The target is ribonuclease P/MRP protein subunit POP5 from Pneumocystis.

Target sequence: MVRFKSRYIVFQIFQENQLISTLFNTNWTEHKPFIPIKLSDKLTTLTSHNLLNLIKEHVYLNFGDWGQGLIAASLNIKYYSPATHTGIIRVSRQHYRLVWAVLTFIKTIQDQPILIRVLRINGTIKKAKMFLIQRNQDLLIKEKFRKNI

Starting nanobody, numbered sequentially like the target: DVQLVESGGGLVHPGGSLRLSCAASGRTFDILAMGWFRQAPGKDREFVAAISWYALLPYYADSVQGRFTISRDNDKNSVYLQMNSLKPEDTAVYYCAARSRFTRNFTESNVDYWGRGTQVTVSS

The predicted pose of the binder on its target:
């Protein structure tokens, strides 16, 4: 019997205006650490259910019934934080690159321009959760330091 | 058990505009796409336009491309069809339709919920 193996895609959603400001800001006197930034109010209603269906719609758009068939049994959202817009996607080891590609193709959510950045691919949910915990602790330390300056 | 209620139909001169609305109520959690079909007298019901519920990706029949625009408000379970440059051949009963499945293009056979229809008449 072949063991079913999964990959865990750790991701974060950024607003495009946030990314545009970073790219075109010519003033380098301010330190801009990587800090989770609250998305617009329109995106505060995003849930793991909505996000899962959005991803499935884009899999269908880009890869049709073939792509849907490849990921249908394995694709799931294991974690999603509405506060930080970070999450963890489970998908089969064989097809995770298809889902990764789809995440990079998503340009809007609820009519808001966004970017989904893949932060890490892990082989276990435990490693994926530990990565997010460590990352969030690092970001909170940097945010406290920034505010004290 | 989703209920769909259309509004905005009426009589308009050729070249005019109308805006159709469709409000969904009930167990709307299951909706994955909404759209519009139309049926002219003596003809089969045909696809007009649809929009995916979460990605908001619109698609149109060739006969209405560039003239009709489908949209959805995030805050409401409503879909709108802006119909511009109306022609006499656009005269039909327009039906709101909703689908709860990730399947092929929006077709009459894969619609799960229908509205009652609203009449659009384009005449001099």
């Amino acid at each position: 019997m072949v063991r079913f193996k999964s990959r865990y895609i750790v991701f974060q959603i950024f607003q495009e205006n946030q990314l545009i400001s970073t790219l075109f800001n010519t003033n380098w006197t301010e330190h801009k650490p990587f800090i989770p930034i609250k998305l617009s109010d329109k995106l505060t209603t995003l849930t793991s259910h909505n996000l899962l269906n959005l991803i499935k719609e884009h899999v269908y758009l880009n890869f049709g019934d073939w792509g849907q068939g490849l990921i249908a049994a394995s694709l799931n959202i294991k974690y999603y934080s509405p506060a930080t817009h970070t999450g963890i996607i489970r998908v089969s080891r064989q097809h995770y690159r298809l889902v990764w590609a789809v995440l990079t193709f998503i340009k809007t959510i609820q009519d808001q321009p966004i970017l989904i950045r893949v932060l890490r691919i892990n082989g276990t949910i435990k490693k994926a959760k530990m990565f997010l915990i460590q990352r969030n602790q690092d970001l909170l330390i940097k945010e406290k330091f920034r505010k004290n300056i | 058990d989703v209920q769909l209620v259309e509004s905005g139909g009426g009589l308009v001169h050729p070249g005019g505009s109308l805006r159709l609305s469709c409000a969904a109520s009930g167990r709307t959690f299951d909706i994955l796409a909404m759209g519009w079909f139309r049926q002219a007298p003596g003809k089969d019901r045909e696809f007009v336009a649809a929009i995916s519920w979460y990605a908001l990706l619109p698609y149109y029949a060739d006969s209405v491309q560039g003239r009709f625009t489908i949209s959805r408000d995030n805050d409401k379970n409503s879909v709108y069809l802006q119909m511009n440059s109306l022609k006499p051949e656009d005269t039909a009963v327009y039906y709101c339709a909703a689908r709860s499945r990730f399947t092929r293009n929006f077709t009459e056979s894969n619609v799960d919920y229908w509205g009652r229809g609203t009449q659009v008449t384009v005449s001099s």

Every structure and binding outcome described here comes from computation, and none has been measured.

## Mutant 1

The nanobody changes F to S at position 29, T to N at position 103 and N to R at position 105. Predicted affinity is lower than for the start, which remains the running best. Neither molecule has a reliable placement on the target, so contacts cannot explain the effect of these CDR1 and CDR3 substitutions.

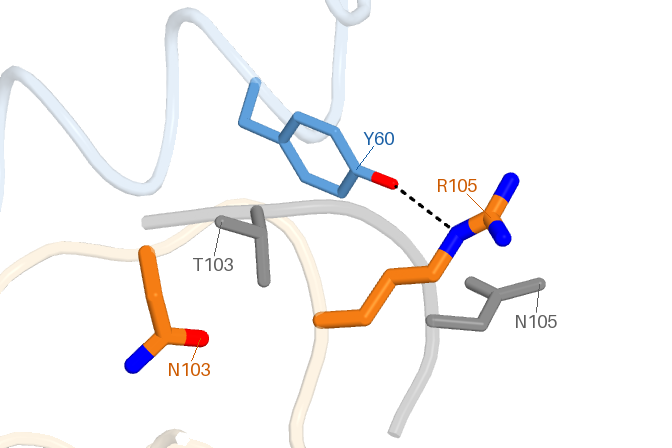
T to N at position 103 and N to R at position 105 near target Y60, with old side chains gray, new ones orange and target residues blue. Each close-up shows one of several predicted models, with close polar atoms joined by dashes; some don't hold up in repeat predictions, and the text doesn't count them.

## Mutant 2

With L to D at position 56 and R to F at position 104, predicted affinity is again lower. CDR2 gains a negative charge and CDR3 loses a positive one, but the binding mode remains too uncertain to interpret.

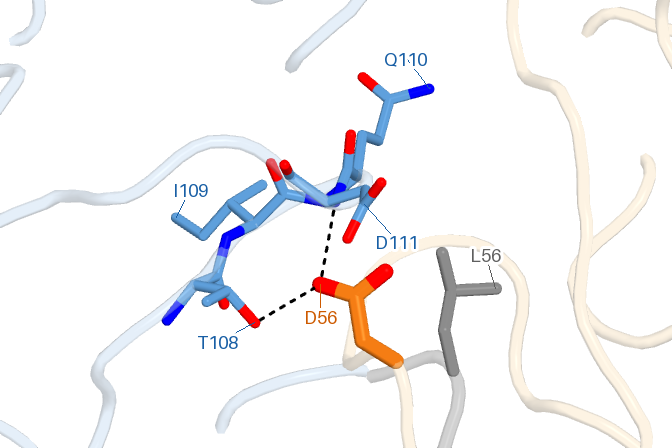
L to D at position 56 near target T108, I109, Q110 and D111.

## Mutant 3

Substituting S to T at position 52, Y to R at position 54 and F to V at position 102 gives lower predicted affinity. Two aromatic rings disappear, though without a dependable pose their role is unknown.

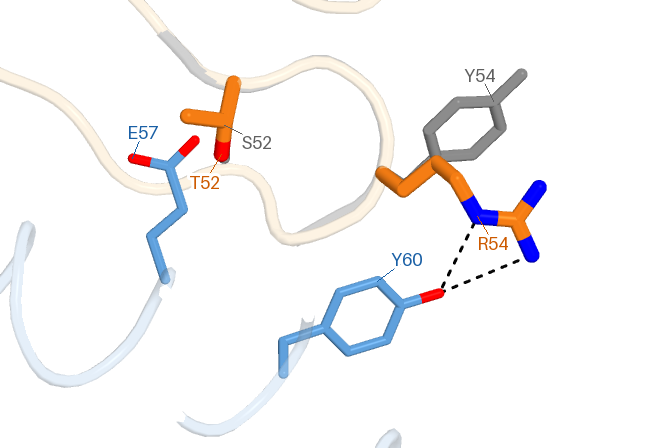
Y to R at position 54 and S to T at position 52 near target E57 and Y60, with the old binder overlaid on the new pose.

## Mutant 4

Y to R at position 54 returns, now with N to Y at position 105. Predicted affinity is lower than for the start. Adding a ring to CDR3 while removing one from CDR2 leaves the placement unresolved.

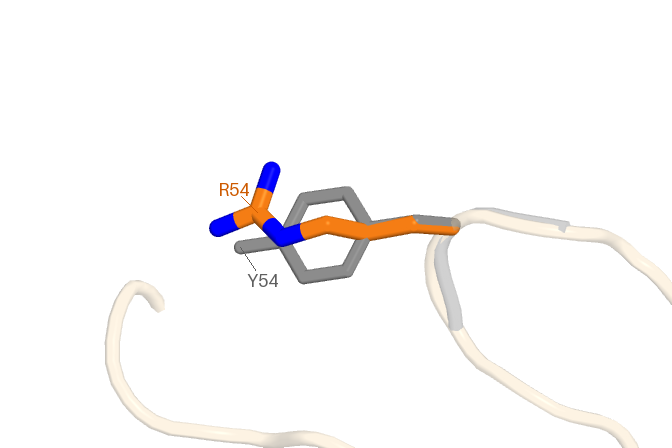
Y to R at position 54, with the old binder overlaid on the new pose and no target residue near enough to draw.

## Mutant 5

This mutant carries F to V at position 29, L to D at position 32 and F to I at position 102, and its predicted affinity is lower. CDR1 and CDR3 lose hydrophobic bulk, but there are still no trustworthy contacts to compare.

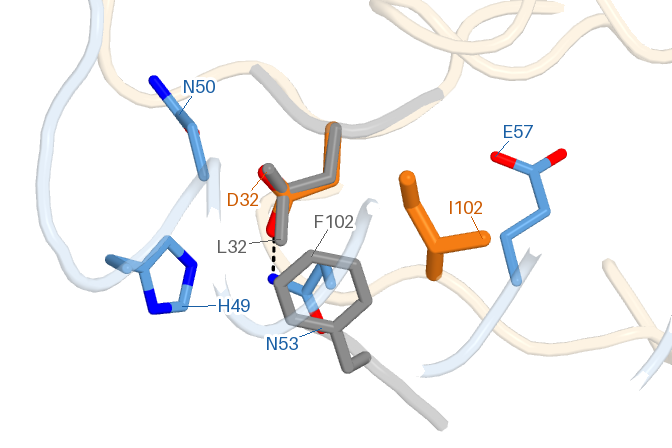
F to I at position 102 and L to D at position 32 near target H49, N50, N53 and E57, with the old binder overlaid on the new pose.

## Mutant 6

Next come F to E at position 29, S to P at position 52 and F to V at position 102. Predicted affinity is lower, so the start is still the running best. Proline restricts the CDR2 backbone, but the uncertain pose cannot show whether that matters.

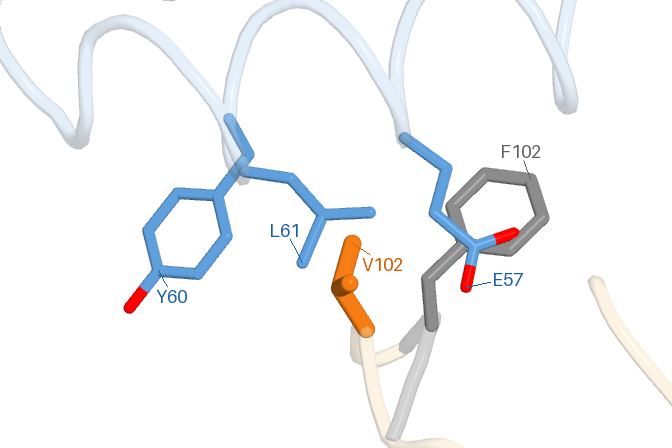
F to V at position 102 near target E57, Y60 and L61, with the old binder overlaid on the new pose.

## Mutant 7

L to K at position 57 and S to N at position 100 give higher predicted affinity, and this mutant becomes the running best. A credible binding mode appears, with the nanobody's K57, in CDR2, resting against target L61. Lysine's long hydrocarbon stem can cover a leucine while its charged tip stays in water. The nanobody's N100 makes no lasting contact, though it might influence the shape of CDR3. Neither substitution can be credited alone.

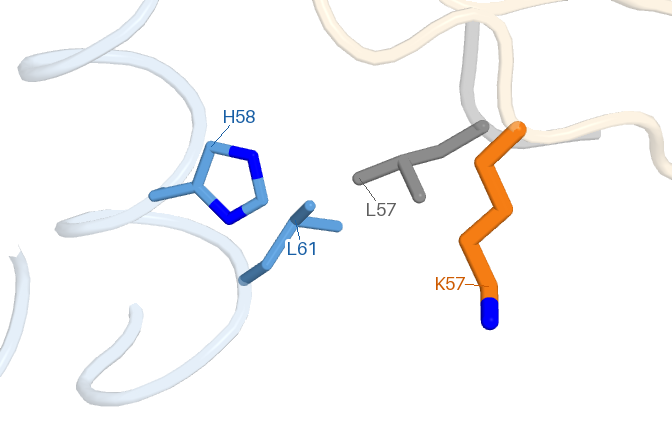
L to K at position 57 near target H58 and L61.

## Mutant 8

The running best receives L to Y at position 56 and Y to L at position 59. Predicted affinity is far lower. Before the change, the nanobody's L56 lies against target Q110 and its Y59 grazes target L61. Afterward, the pose is no longer reliable. A bulkier residue at 56 or the missing ring and hydroxyl at 59 could unsettle CDR2, and this pair cannot distinguish the two.

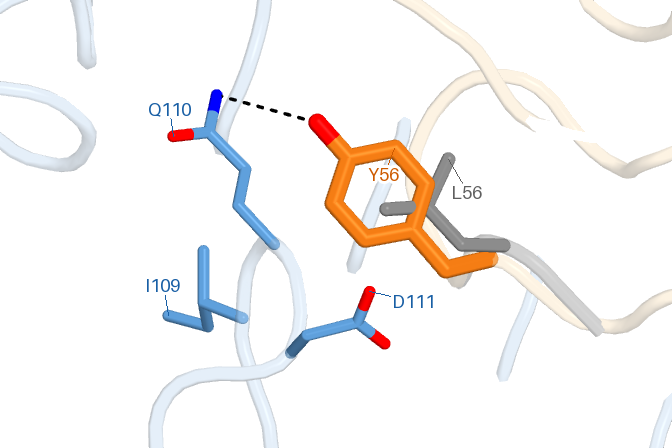
L to Y at position 56 near target I109, Q110 and D111.

## Mutant 9

Combining F to H at position 29, Y to F at position 54 and F to Y at position 102 makes predicted affinity much lower. All three nanobody positions touch the target in the running best. F29 leans on target H49 and forms a backbone hydrogen bond to it. Y54 covers target N50, N53 and L54, with a backbone hydrogen bond to E57, while F102 sits against target K56, E57, Y60 and Q68.

The mutant has no dependable pose. Its substitutions look conservative, but altering the polarity of three contacting rings at once may be more than this interface tolerates.

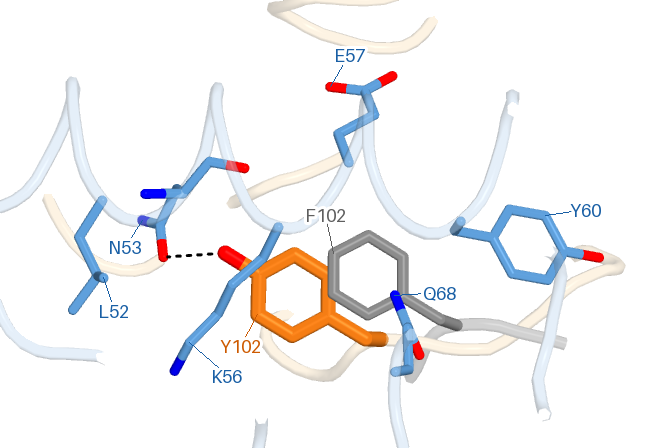
F to Y at position 102 among target L52, N53, K56, E57, Y60 and Q68.

## Mutant 10

The substitutions are L to A at position 32, P to K at position 58 and T to P at position 103. Predicted affinity is higher, and all three are carried forward.

Nanobody position 32 trades a glancing contact with target N53 for one with E57, and position 58 has no persistent contact before or after. Position 103 gives up a backbone hydrogen bond to target Y60 and now only brushes it. Meanwhile, the nanobody's R104 gains a salt bridge to target D65. Proline may hold CDR3 in a shape that favors this charge pair, although its effect is not isolated.

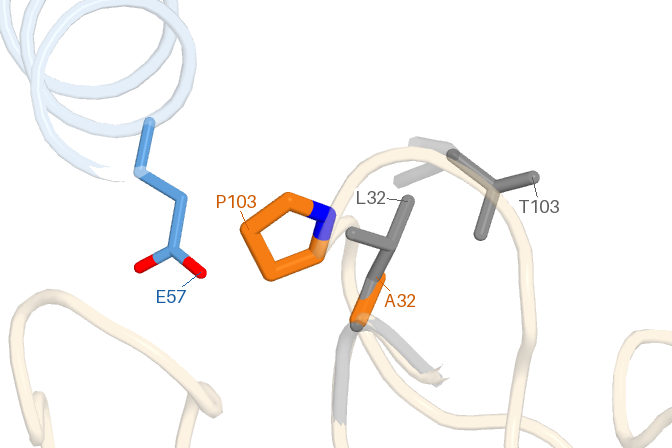
T to P at position 103 and L to A at position 32 near target E57, with the old binder overlaid on the new pose.

## Mutant 11

For S to T at position 52, Y to S at position 54 and T to D at position 107, predicted affinity is far lower. In the running best, the nanobody's S52 hydrogen-bonds to target E57. Its Y54 spans target N50, N53, L54 and E57, with a hydrogen bond to H49 and a backbone one to E57. Its T107 has no stable contact.

The mutant's placement becomes uncertain. Serine cannot fill the space of a tyrosine, which is a plausible cause, though threonine's extra methyl at 52 could also interfere.

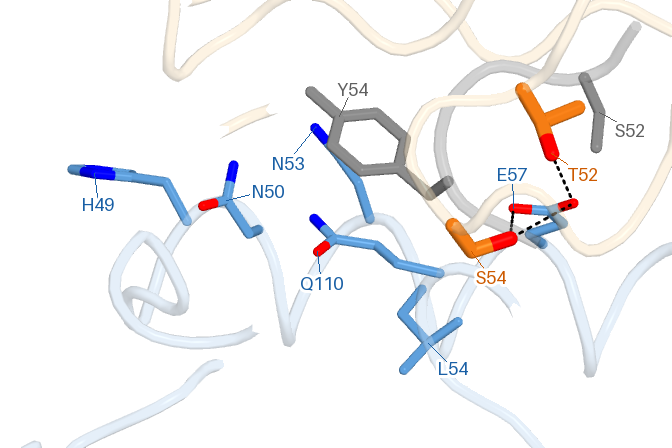
Y to S at position 54 and S to T at position 52 near target H49, N50, N53, L54, E57 and Q110.

## Mutant 12

Here the nanobody takes F to H at position 29, Y to H at position 54 and P to L at position 103. Predicted affinity is lower. Position 29 loses its packing and backbone hydrogen bond with target H49. Histidine at 54 keeps the contacts with target N53, L54 and E57 but loses those with H49 and N50, perhaps because it is shorter than tyrosine. Leucine at 103 skims target Y60 just as proline does.

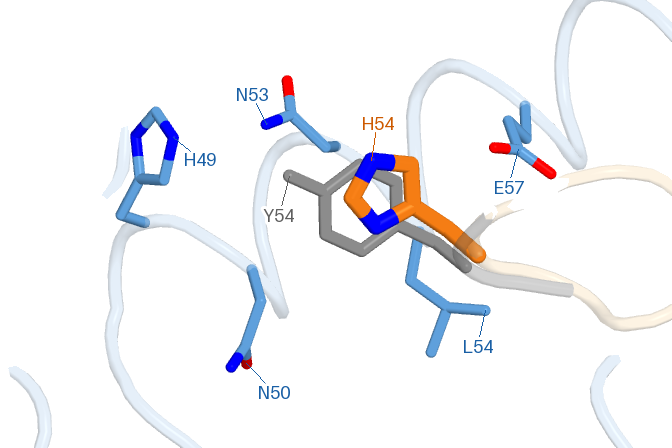
Y to H at position 54 near target H49, N50, N53, L54 and E57.

## Mutant 13

L to Y at position 56, F to W at position 106 and N to E at position 110 yield higher predicted affinity and a new running best. The nanobody's Y56 reaches target D111 as well as Q110, and its K58, introduced earlier, now forms a salt bridge with D111. The two CDR3 positions have no regular target contact before or after.

Closer engagement of this target loop may explain the gain. Since tyrosine is tolerated at 56 here, the loss of the nanobody's Y59 becomes the likelier problem in mutant 8, although the backgrounds differ.

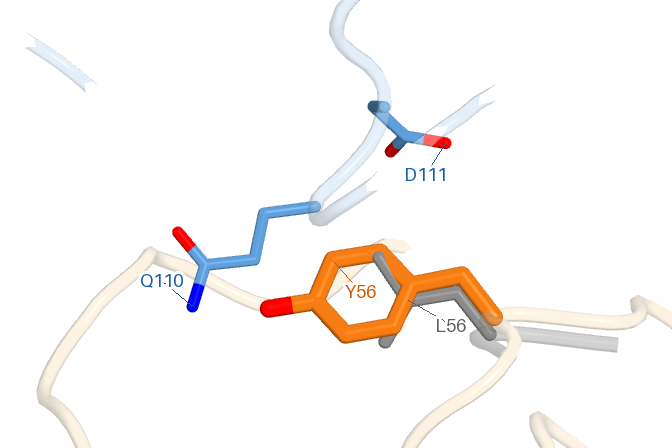
L to Y at position 56 beside target Q110 and D111.

## Mutant 14

Y to Q at position 54 accompanies K to T at position 57 and P to V at position 103. Predicted affinity is lower, and the pose shifts. The nanobody's Q54 still touches target N50 and L54, but leaves H49, N53 and E57 to hydrogen-bond with Q110 through both backbone and side chain. Position 57 swaps packing on target L61 for a hydrogen bond to E57. Position 103 loses a backbone hydrogen bond to target Y60 that is present in the running best.

Nanobody D30, A32 and Y59 gain contacts, while its A55 loses hold of target E57 and H58. The new hydrogen bonds apparently do not make up for what is surrendered.

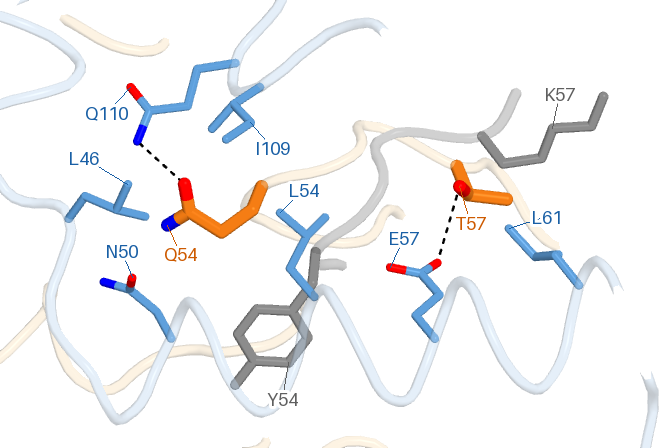
Y to Q at position 54 and K to T at position 57 near target L46, N50, L54, E57, L61, I109 and Q110.

## Mutant 15

With F to Y at position 29, Y to I at position 54 and K to Q at position 57, the mutant has lower predicted affinity. Position 29 has no steady contact in the running best and gains none, and glutamine at 57 preserves the packing on target L61.

The pose moves again. The nanobody's I54 nestles against target T44, N50, L54 and I109 and pairs its backbone with that of Q110, but the hydrogen bonds to H49 and E57 are gone. Nanobody D30 and A32 gain contacts as its A55 leaves target E57 and H58. Isoleucine offers hydrophobic surface but no hydroxyl, which may be part of the cost.

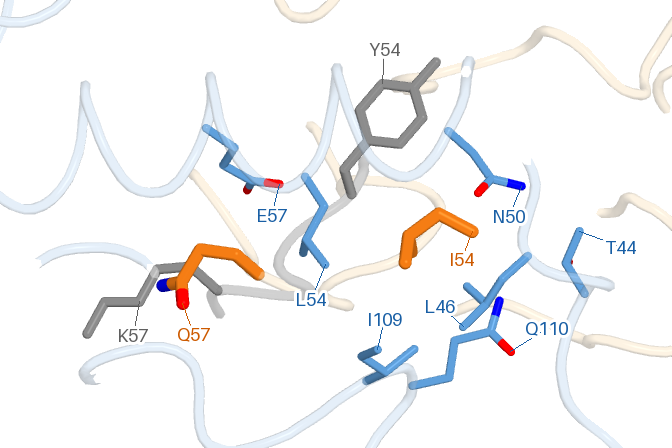
Y to I at position 54 and K to Q at position 57 near target T44, L46, N50, L54, E57, I109 and Q110.

## Mutant 16

This mutant makes F to S at position 29, Y to L at position 56 and R to H at position 99. Predicted affinity is higher, so it replaces the running best. The nanobody's S29 gains a backbone hydrogen bond to target N50, and its restored L56 contacts both Q110 and D111, as tyrosine does. Position 99 stays without a consistent contact.

The pose shifts, bringing nanobody D30 against target H49 with a backbone hydrogen bond, and nanobody A32 against N53. The nanobody's Y54 leaves target N53, L54 and E57 for a site formed by L46, N50, I109 and Q110. A small residue at 29 may let CDR1 approach more closely. However, the same serine appears in mutant 1, so any benefit probably depends on context.

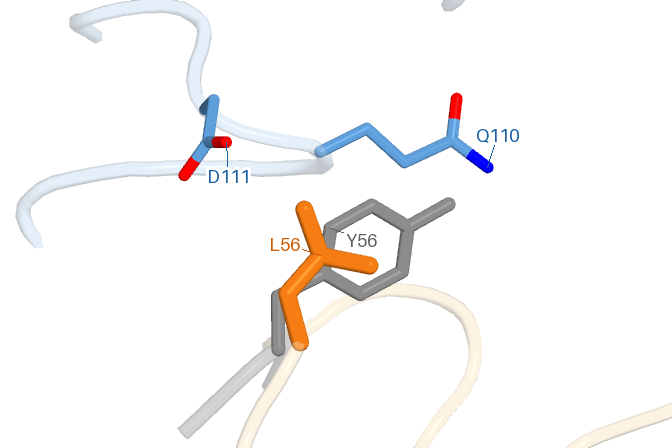
Y to L at position 56 beside target Q110 and D111.

## Mutant 17

D to F at position 30 and Y to E at position 54 leave predicted affinity lower. The nanobody's F30 keeps both the packing and the backbone hydrogen bond with target H49. Glutamate at 54 retains the backbone pairing with target Q110, adds another hydrogen bond to it and touches L54. It loses tyrosine's packing on target L46 and I109 and the hydrogen bond to N50. Putting a charge in this partly hydrophobic site is the likelier cost, though the two substitutions are not separated.

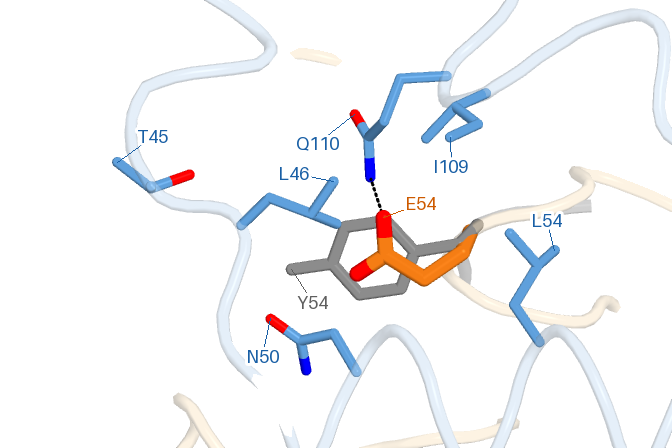
Y to E at position 54 near target T45, L46, N50, L54, I109 and Q110.

## The resulting design

Mutant 16 is the best overall, with a confidently modelled interface and far higher predicted affinity than the start. It accumulates the substitutions of mutants 7, 10, 13 and 16, with position 56 back at its original leucine.

Final sequence: DVQLVESGGGLVHPGGSLRLSCAASGRTSDIAAMGWFRQAPGKDREFVAAISWYALKKYYADSVQGRFTISRDNDKNSVYLQMNSLKPEDTAVYYCAAHNRFPRNWTESEVDYWGRGTQVTVSS

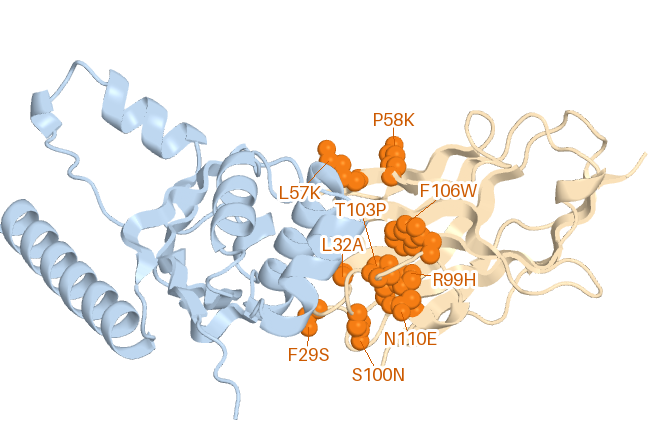
The final complex, with the target pale blue, the binder pale orange and side chains that differ from the start as orange spheres.

## What the target wants

The predictions favor a binder that covers the target's helical face from H49 to L61 and reaches its loop at I109 to D111. CDR2 connects the two. At nanobody position 54 they favor tyrosine, which can pack on target L46 and I109 while hydrogen-bonding to N50. Every mutant that replaces it has lower predicted affinity, although each carries other substitutions too. The backbones of nanobody W53 and Y54 bond to target Q110, and either leucine or tyrosine at 56 can cover Q110 and D111.

On the helix, target E57 takes hydrogen bonds from the nanobody's small S52 and aromatic Y59. Target L61 is covered by that same ring and by the long side chain of nanobody K57. Nanobody F102 supplies an aromatic surface for target E57 and Y60. Compact residues at nanobody positions 29, 30, 32 and 100 line target H49, N50 and N53, largely through backbone hydrogen bonds, so loop shape probably matters as much as side-chain identity there. The earlier salt bridges to target D65 and D111 are not among the final contacts and appear dispensable.

The predictions argue against shrinking or charging nanobody position 54, replacing S52, Y59 or F102, or giving up broad packing merely to add hydrogen bonds.